# A nanobody against a DUF4176 protein

The site on this DUF4176 domain-containing protein from Bacilli posed a mixed chemical problem. Strands offered backbone hydrogen bonds and nonpolar side chains, including Leu26, Tyr52, Tyr53, Ile95 and Leu105, while charged residues such as Lys11, Glu49 and Glu50 lay alongside. A binder had to cover the greasy surfaces while accommodating the polar groups around them.

Target sequence: MLPIGSVVYLKEGNQKLMILNRAPLLTVNGMQKYVDYSACEFPKGLVPEEVYYFNEEDIDKVIYMGLQDEDEKRFEELYNVWRKENETRIPQAKIVKNSSGNIELQ

Starting nanobody: EVQLQASGGGLVQAGGSLRLSCAASGSISAIQTMAWYRQSPGKERELVAKSDFGGTSYADSVKGRFTISNDAAKNTVDLQMNSLKPEDTAVYYCNAIVLSPRGRGIEQLNVWGQGTQVTVSS

Here is the predicted structure of the unmutated complex.
């Protein structure tokens, strides 16, 4: 799991993104689901309602690793517990390419 | 590339009804929020009704008279306006927070439609 402040490129993307949140919730087909990360454009920063969402598998390259201190380690531990406890009620949304080549959120 | 098209405005007598409709089109992976706002001359734009995962919410001035509904399969949101009053006269705007593909990620977009005039005469 990447810490907040990490800077990445996505697969098939050319925009640097800086990670803001882990496990943000989205509404997908009337259900609450989570993804691994939300991010803003780097170096632009957060502009309200201009946010990107993706999972670990969608990342092509990590350019910068954010601060990894004891608070970050504790957050990762709590996240792993939360994920196990909630995996049936709040599944992970997946970003997939369908048979037509279009990107879908499932 | 995501667009909202509003329709259904017009002139109606007090006590009457109108149904506004807003259709979202373009590259949409999911819709997070759909809403209707209105703006009367000389006033700030105000939220009228909103629909999201948490349910629906309404401005106090329209509760019990207006109903927001959406159809996720058609990417539309409607506003049923009943028991209309002259003070409901305004330009009504639809708004959506949508998720749109960008590469192997999803981009959040805040999109606004064109206004549609609603005029309620006594």
């Amino acid at each position: 799991m990447l810490p907040i402040g990490s800077v990445v490129y996505l697969k098939e993307g050319n925009q640097k993104l800086m990670i803001l949140n882990r496990a943000p919730l989205l509404t997908v087909n009337g259900m609450q689901k989570y993804v691994d990360y939300s991010a803003c454009e780097f170096p632009k920063g957060l502009v309200p309602e201009e946010v990107y969402y993706f999972n670990e598998e969608d990342i092509d390259k990590v350019i910068y690793m954010g601060l990894q201190d004891e608070d970050e380690k504790r957050f990762e531990e709590l996240y792993n517990v939360w994920r196990k406890e909630n995996e049936t009620r709040i599944p992970q949304a997946k970003i997939v390419k369908n048979s037509s080549g279009n990107i879908e959120l499932q | 590339e995501v667009q909202l098209q509003a329709s259904g405005g017009g002139l109606v007598q007090a006590g009457g009804s109108l149904r506004l409709s807003c259709a979202a089109s373009g590259s949409i992976s999911a819709i997070q929020t759909m809403a209707w706002y209105r703006q009367s001359p000389g006033k700030e734009r105000e939220l009228v009704a909103k629909s999201d995962f948490g349910g629906t919410s309404y401005a106090d001035s329209v509760k019990g008279r207006f109903t927001i509904s959406n159809d996720a399969a058609k990417n539309t949101v409607d506003l049923q306006m009943n028991s209309l009053k002259p003070e409901d006269t305004a330009v009504y705007y639809c708004n959506a927070i949508v998720l749109s593909p960008r590469g192997r990620g999803i981009e959040q977009l805040n999109v606004w439609g064109q206004g549609t005039q609603v005029t309620v005469s006594s």

All structures and outcomes here were computational predictions, with no experimental check. Residues are numbered sequentially along each chain, not by an antibody scheme. Edited residues belong to the binder, and the residues they contact belong to the target. Each mutant was made from, and compared with, the best design so far, called the incumbent.

## CDR3 and its backbone pairing

The first mutant put serine in place of Arg104, which lay against Lys11 and Glu12, and leucine in place of Ile106, which touched Ile95 and Leu105. It was predicted to bind more strongly and became the incumbent. Both positions kept their backbone hydrogen bonds, to Lys11 and Tyr53 respectively, and Ser104 added bonds to the backbone of Lys11 and Asp58. Removing a positive charge near the target's Lys97 may have helped, though neither edit was tested alone.

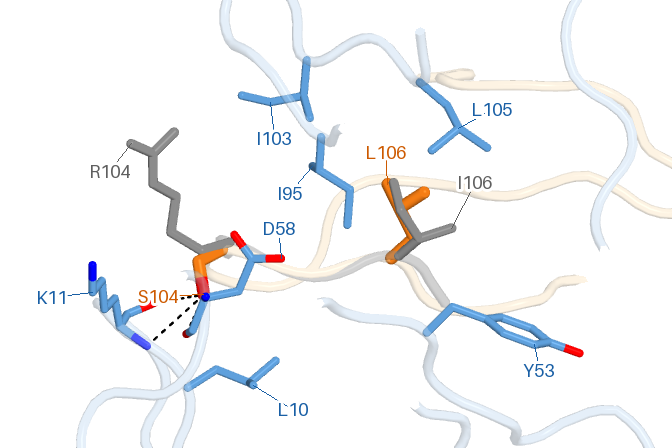
Serine at 104 and leucine at 106 near the target's Lys11, Tyr53, Asp58 and Leu105, with old side chains gray, new ones orange and target residues blue. These views use one predicted model apiece and draw its polar contacts as dashes; only those that persist from model to model count as bonds in the text.

With arginine in place of Asn110, which hydrogen-bonded to Glu49, the modelled grip was about the same, and the incumbent stayed. A salt bridge replaced the hydrogen bond, apparently an even trade.

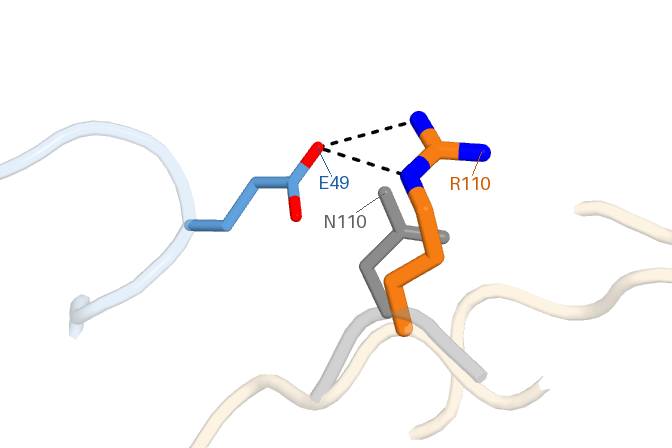
Arginine at 110 beside the target's Glu49.

## The surfaces around Thr27 and Tyr52

Arginine went in place of CDR1's Ile31, which grazed Thr27, and leucine in place of CDR2's Phe53, which rested on Thr27, Met31 and Gln32. The predicted complex was far weaker, with no reliable binding geometry. Losing the broad aromatic face was one possible cause, the added charge another.

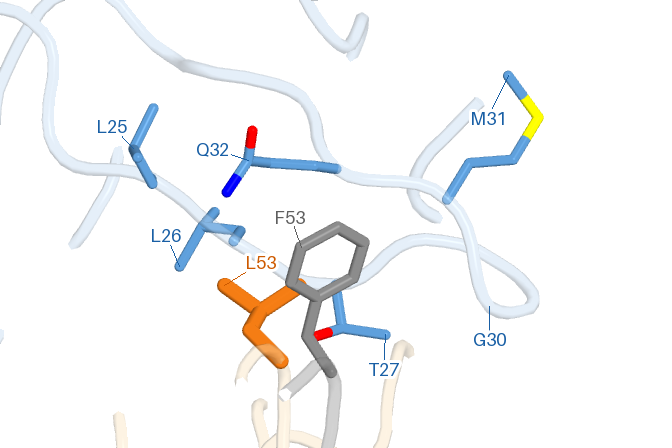
Leucine at 53 with the target's Thr27, Met31 and Gln32.

Alanine in place of Arg102 removed a side chain that lay against Tyr52 and hydrogen-bonded to it. This greatly weakened predicted binding and left the nanobody's placement uncertain. A methyl group probably could not cover the tyrosine as arginine had.

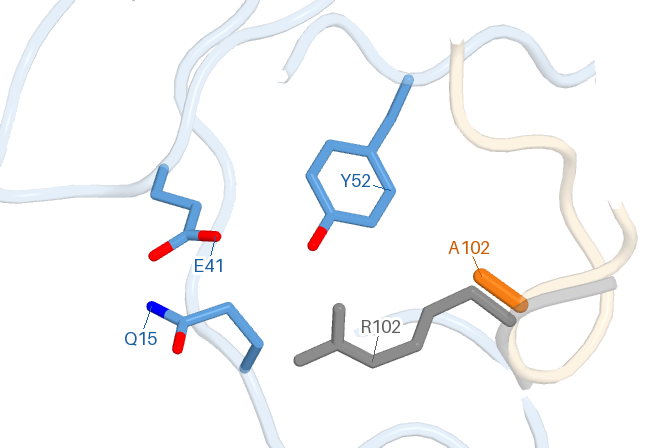
Alanine at 102 near the target's Glu41 and Tyr52.

The next mutant combined histidine in place of Gln32, tyrosine in place of Pro101 and asparagine in place of Arg102. The old residues touched Leu26 and Thr27, Ile103, and Tyr52, respectively. It was expected to bind far more weakly, and no dependable complex emerged. The glutamine's hydrogen bond to the Thr27 backbone and the proline's rigidity may both have mattered.

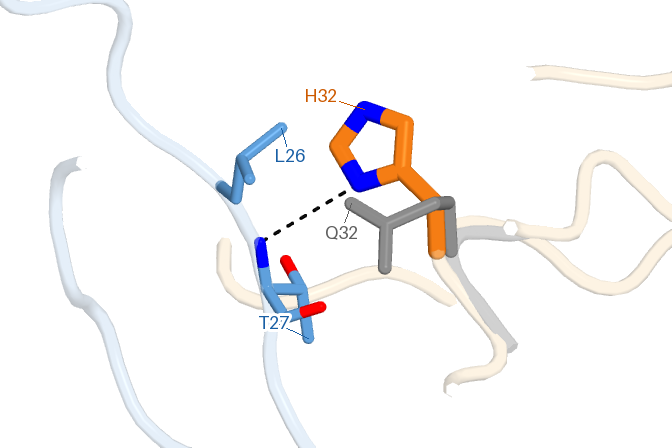
Histidine at 32 beside the target's Leu26 and Thr27.

## The Ile95 patch and its surroundings

With phenylalanine in place of Leu106, which sat against Ile95 and Leu105, the computed grip was far worse. No convincing arrangement was found, suggesting that a rigid ring fitted poorly where the binder's backbone paired with Tyr53.

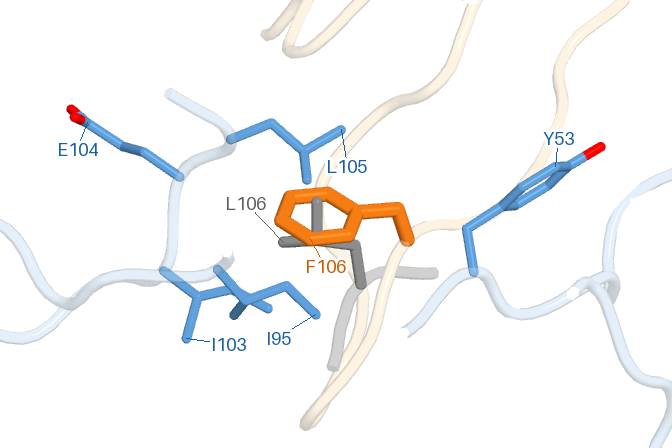
Phenylalanine at 106 among the target's Tyr53, Ile95 and Leu105.

Serine was introduced in place of Gln32, leucine in place of Pro101 and tyrosine in place of Glu107, altering contacts with Leu26 and Thr27, Ile103, and Tyr52, respectively. The modelled complex was much weaker and its geometry unresolved, so no single edit could be blamed.

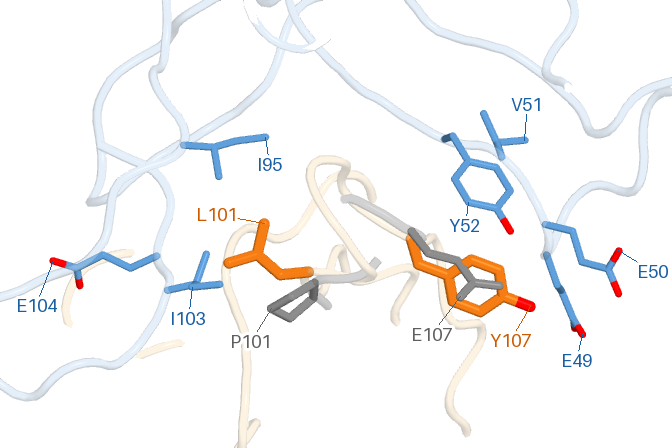
Tyrosine at 107 and leucine at 101 with the target's Glu50, Tyr52 and Ile103.

Glycine in place of Ser104 removed the small polar side chain beside Lys11 and Asp58. Predicted binding was essentially unchanged, and serine was retained. Glycine only brushed the target, but the binder's Ser29 gained a backbone bond with Leu105 and its Arg102 a salt bridge with Glu41, perhaps compensating.

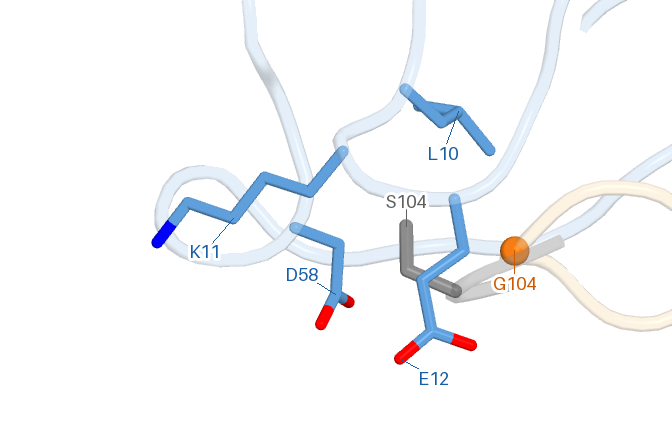
Glycine at 104 near the target's Lys11, Glu12 and Asp58.

Another mutant carried leucine in place of Ser29, which contacted Ile103 and Glu104, phenylalanine in place of Leu106, beside Ile95 and Leu105, and histidine in place of Asn110, the partner of Glu49. It was predicted to bind far more weakly, without a trustworthy placement. Phenylalanine had done as much alone, so little was learned about the other edits.

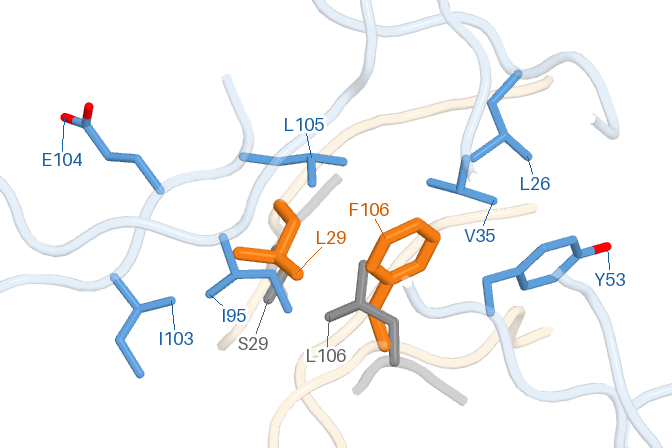
Phenylalanine at 106 and leucine at 29 with the target's Ile95, Ile103, Glu104 and Leu105.

## The two target tyrosines

With only asparagine in place of Arg102, which lay on Tyr52, the expected grip was worse. Asparagine still touched the ring but made no hydrogen bond. It cost less than alanine had, consistent with a position that rewarded reach, although charge may also have contributed.

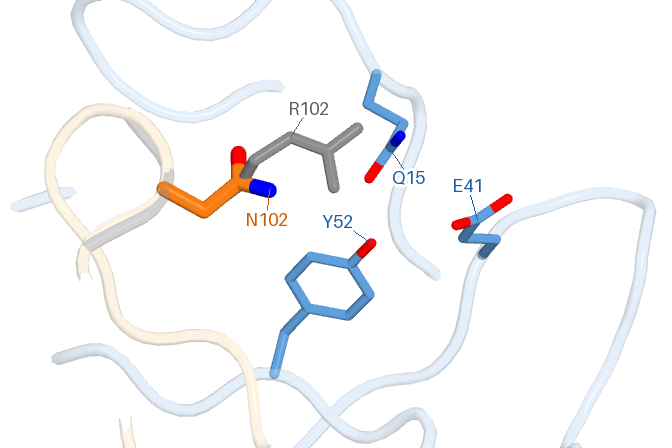
Asparagine at 102 near the target's Glu41 and Tyr52.

Leucine went in place of Phe53, which covered Thr27, Met31 and Gln32, and tyrosine in place of Leu99, which touched Leu26 and Tyr53. The computed complex was far weaker and could not be placed with confidence. Both mutants with leucine at 53 had now fared badly, but neither isolated it.

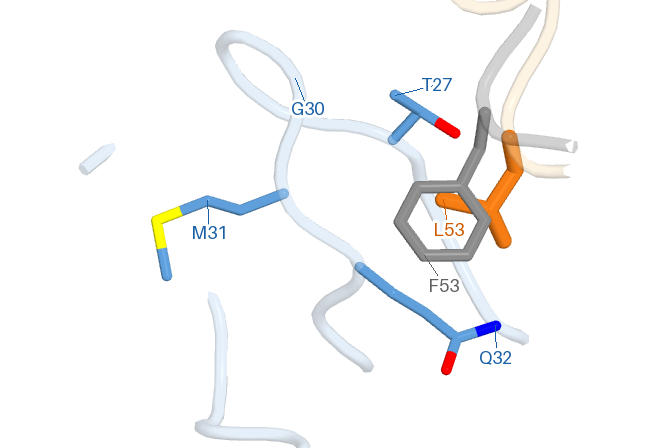
Leucine at 53 facing the target's Thr27, Met31 and Gln32.

Leucine in place of Glu107 changed a residue lying against Tyr52 and close to Glu41. This strengthened predicted binding, and the mutant became the incumbent. Leucine spread over Glu50, Val51 and Tyr52, probably improving nonpolar contact while relieving repulsion between acids. The binder's Arg102 lost its hydrogen bond to Tyr52, so that bond appeared dispensable.

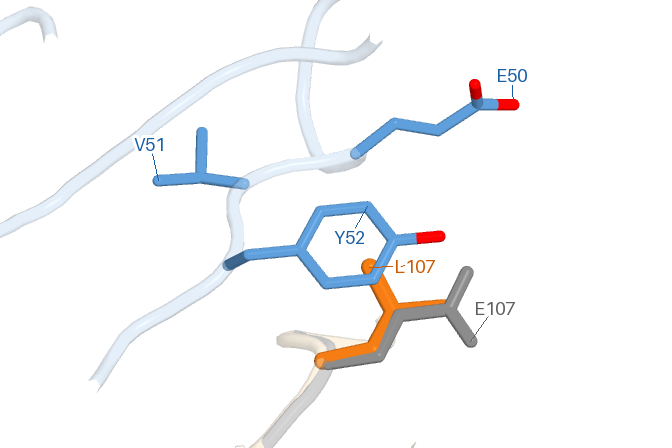
Leucine at 107 with the target's Glu50, Val51 and Tyr52.

Aspartate was then tried in place of Leu107, on the same three residues. This mutant was expected to bind far more weakly and gave no credible complex. It restored a negative charge in acidic surroundings, with less hydrocarbon than even glutamate, which plausibly explained the drop.

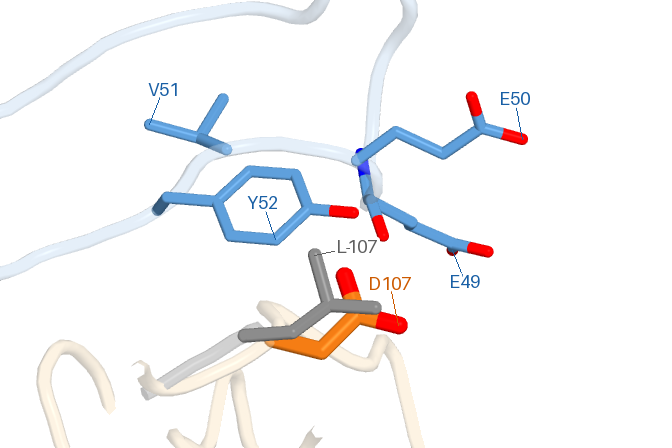
Aspartate at 107 near the target's Glu49, Glu50 and Tyr52.

With tryptophan in place of Leu99, which touched Leu26 and Tyr53, the modelled grip was much worse. The indole kept Leu26 and reached Leu105 but left Tyr53. The binder's Gln32 also lost its Leu26 contact and its bond to Thr27, as though the bulk had displaced CDR1.

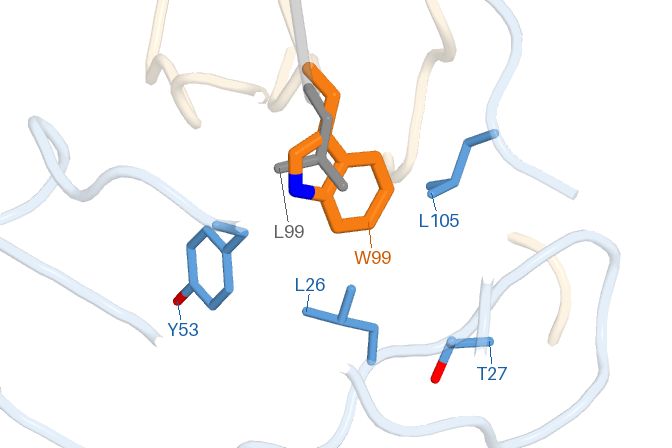
Tryptophan at 99 among the target's Leu26, Tyr53 and Leu105.

## The target's C-terminal strand and nearby loops

Tyrosine was introduced in place of Ala30 and valine in place of Leu106, both of which touched Leu105. The predicted complex was far weaker. Tyr30 turned to Val28 and Asn29, while Val106 kept Ile95 and the Tyr53 backbone bond but fell short of Leu105. The binder's Gln32 also lost packing, suggesting a shifted interface.

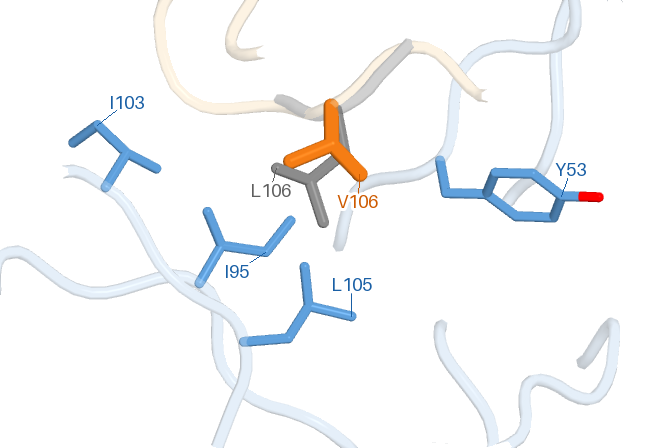
Valine at 106 with the target's Tyr53, Ile95 and Leu105.

Next came tryptophan in place of Ser104, beside Lys11 and Asp58; serine in place of Leu106, on Ile95 and Leu105; and methionine in place of Leu107, on Glu50, Val51 and Tyr52. Together they sharply weakened computed binding. Trp104 made extensive contacts, and Met107 kept Glu50 and Tyr52, but Ser106 retained only its backbone bond. Leaving the nonpolar patch uncovered may have outweighed any gain.

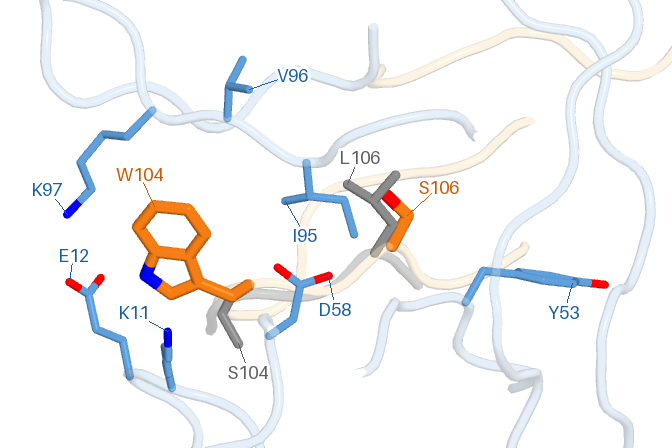
Tryptophan at 104 and serine at 106 near the target's Lys11, Tyr53, Ile95 and Lys97.

The following mutant had alanine in place of Ser29, which hydrogen-bonded to the Ile103 backbone and touched Glu104. It also had alanine in place of Thr33 and arginine in place of Gly54, neither of which made steady contact. It was predicted to bind more strongly and became the incumbent. Ala29 nestled against Ile103 and Glu104 and paired its backbone with Leu105, while the other two still made no lasting contact. The glycine-104 mutant had formed that backbone bond without benefit, however, so the contacts did not fully explain the gain.

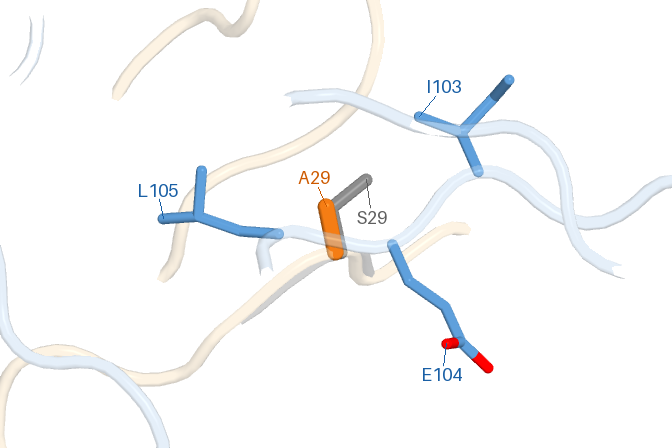
Alanine at 29 beside the target's Ile103, Glu104 and Leu105.

With tyrosine in place of Phe53, now on Thr27 and Gln32, and glycine in place of Leu99, on Leu26 and Tyr53, the expected grip was far worse. No reliable geometry emerged. Glycine presumably left a cavity, though the added hydroxyl could also have interfered.

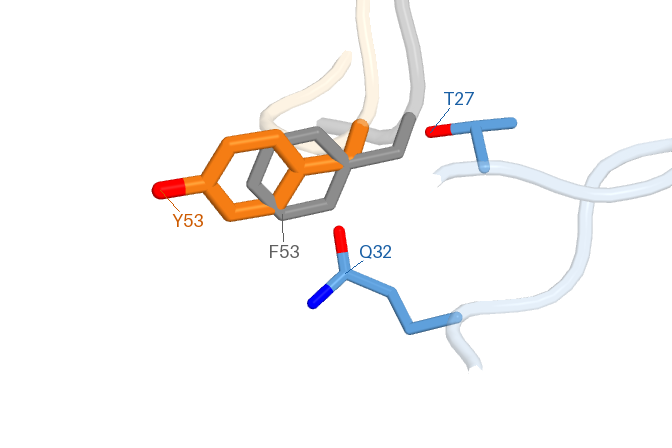
Tyrosine at 53, laid onto the earlier design's pose, with the target's Thr27 and Gln32.

Arginine went in place of Gly103, which skimmed Lys11, Glu12 and Gly13, and phenylalanine in place of Leu107, on Glu50 and Tyr52. The modelled complex was much weaker. Arg103 touched Glu12 and Phe107 kept the leucine's partners, yet the binder's Ala29 lost its hold on the C-terminal strand. Either edit might have shifted the nanobody.

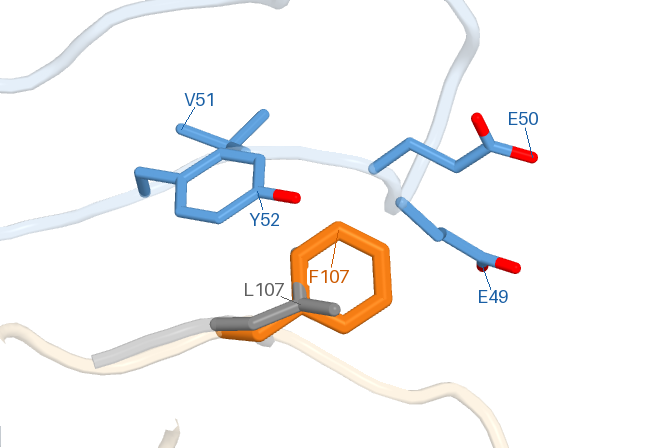
Phenylalanine at 107 with the target's Glu49, Glu50, Val51 and Tyr52.

## The whole interface

The best design carried Ala29, Ala33, Arg54, Ser104, Leu106 and Leu107. Its interface was confidently modelled, and it was predicted to bind far better than the starting nanobody.

Final sequence: EVQLQASGGGLVQAGGSLRLSCAASGSIAAIQAMAWYRQSPGKERELVAKSDFRGTSYADSVKGRFTISNDAAKNTVDLQMNSLKPEDTAVYYCNAIVLSPRGSGLLQLNVWGQGTQVTVSS

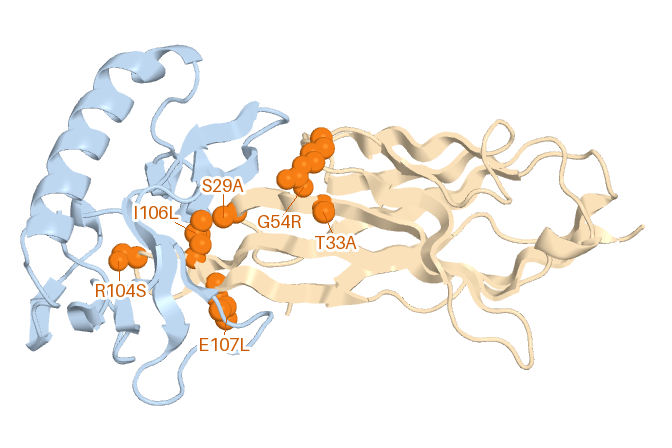
The final complex, with the target pale blue, the binder pale orange and side chains that differ from the start as orange spheres.

The predictions favored backbone pairing from binder positions 104, 106, 108 and 29 to the target's Lys11, Tyr53, Val51 and Leu105, supported by medium-sized aliphatic side chains. Leucine suited 99 against Leu26 and Tyr53, 106 against Ile95 and Leu105, and 107 against Tyr52. Position 102 did best with arginine's long side chain. Serine or glycine served at 104, and asparagine or arginine at 110.

The predictions argued against acids at 107, shortened side chains at 102, tryptophan at 99 and phenylalanine at 106. They also supported keeping the binder's Gln32, Phe53 and Pro101, with small residues at 29 and 30, although those positions were changed only in combination with others.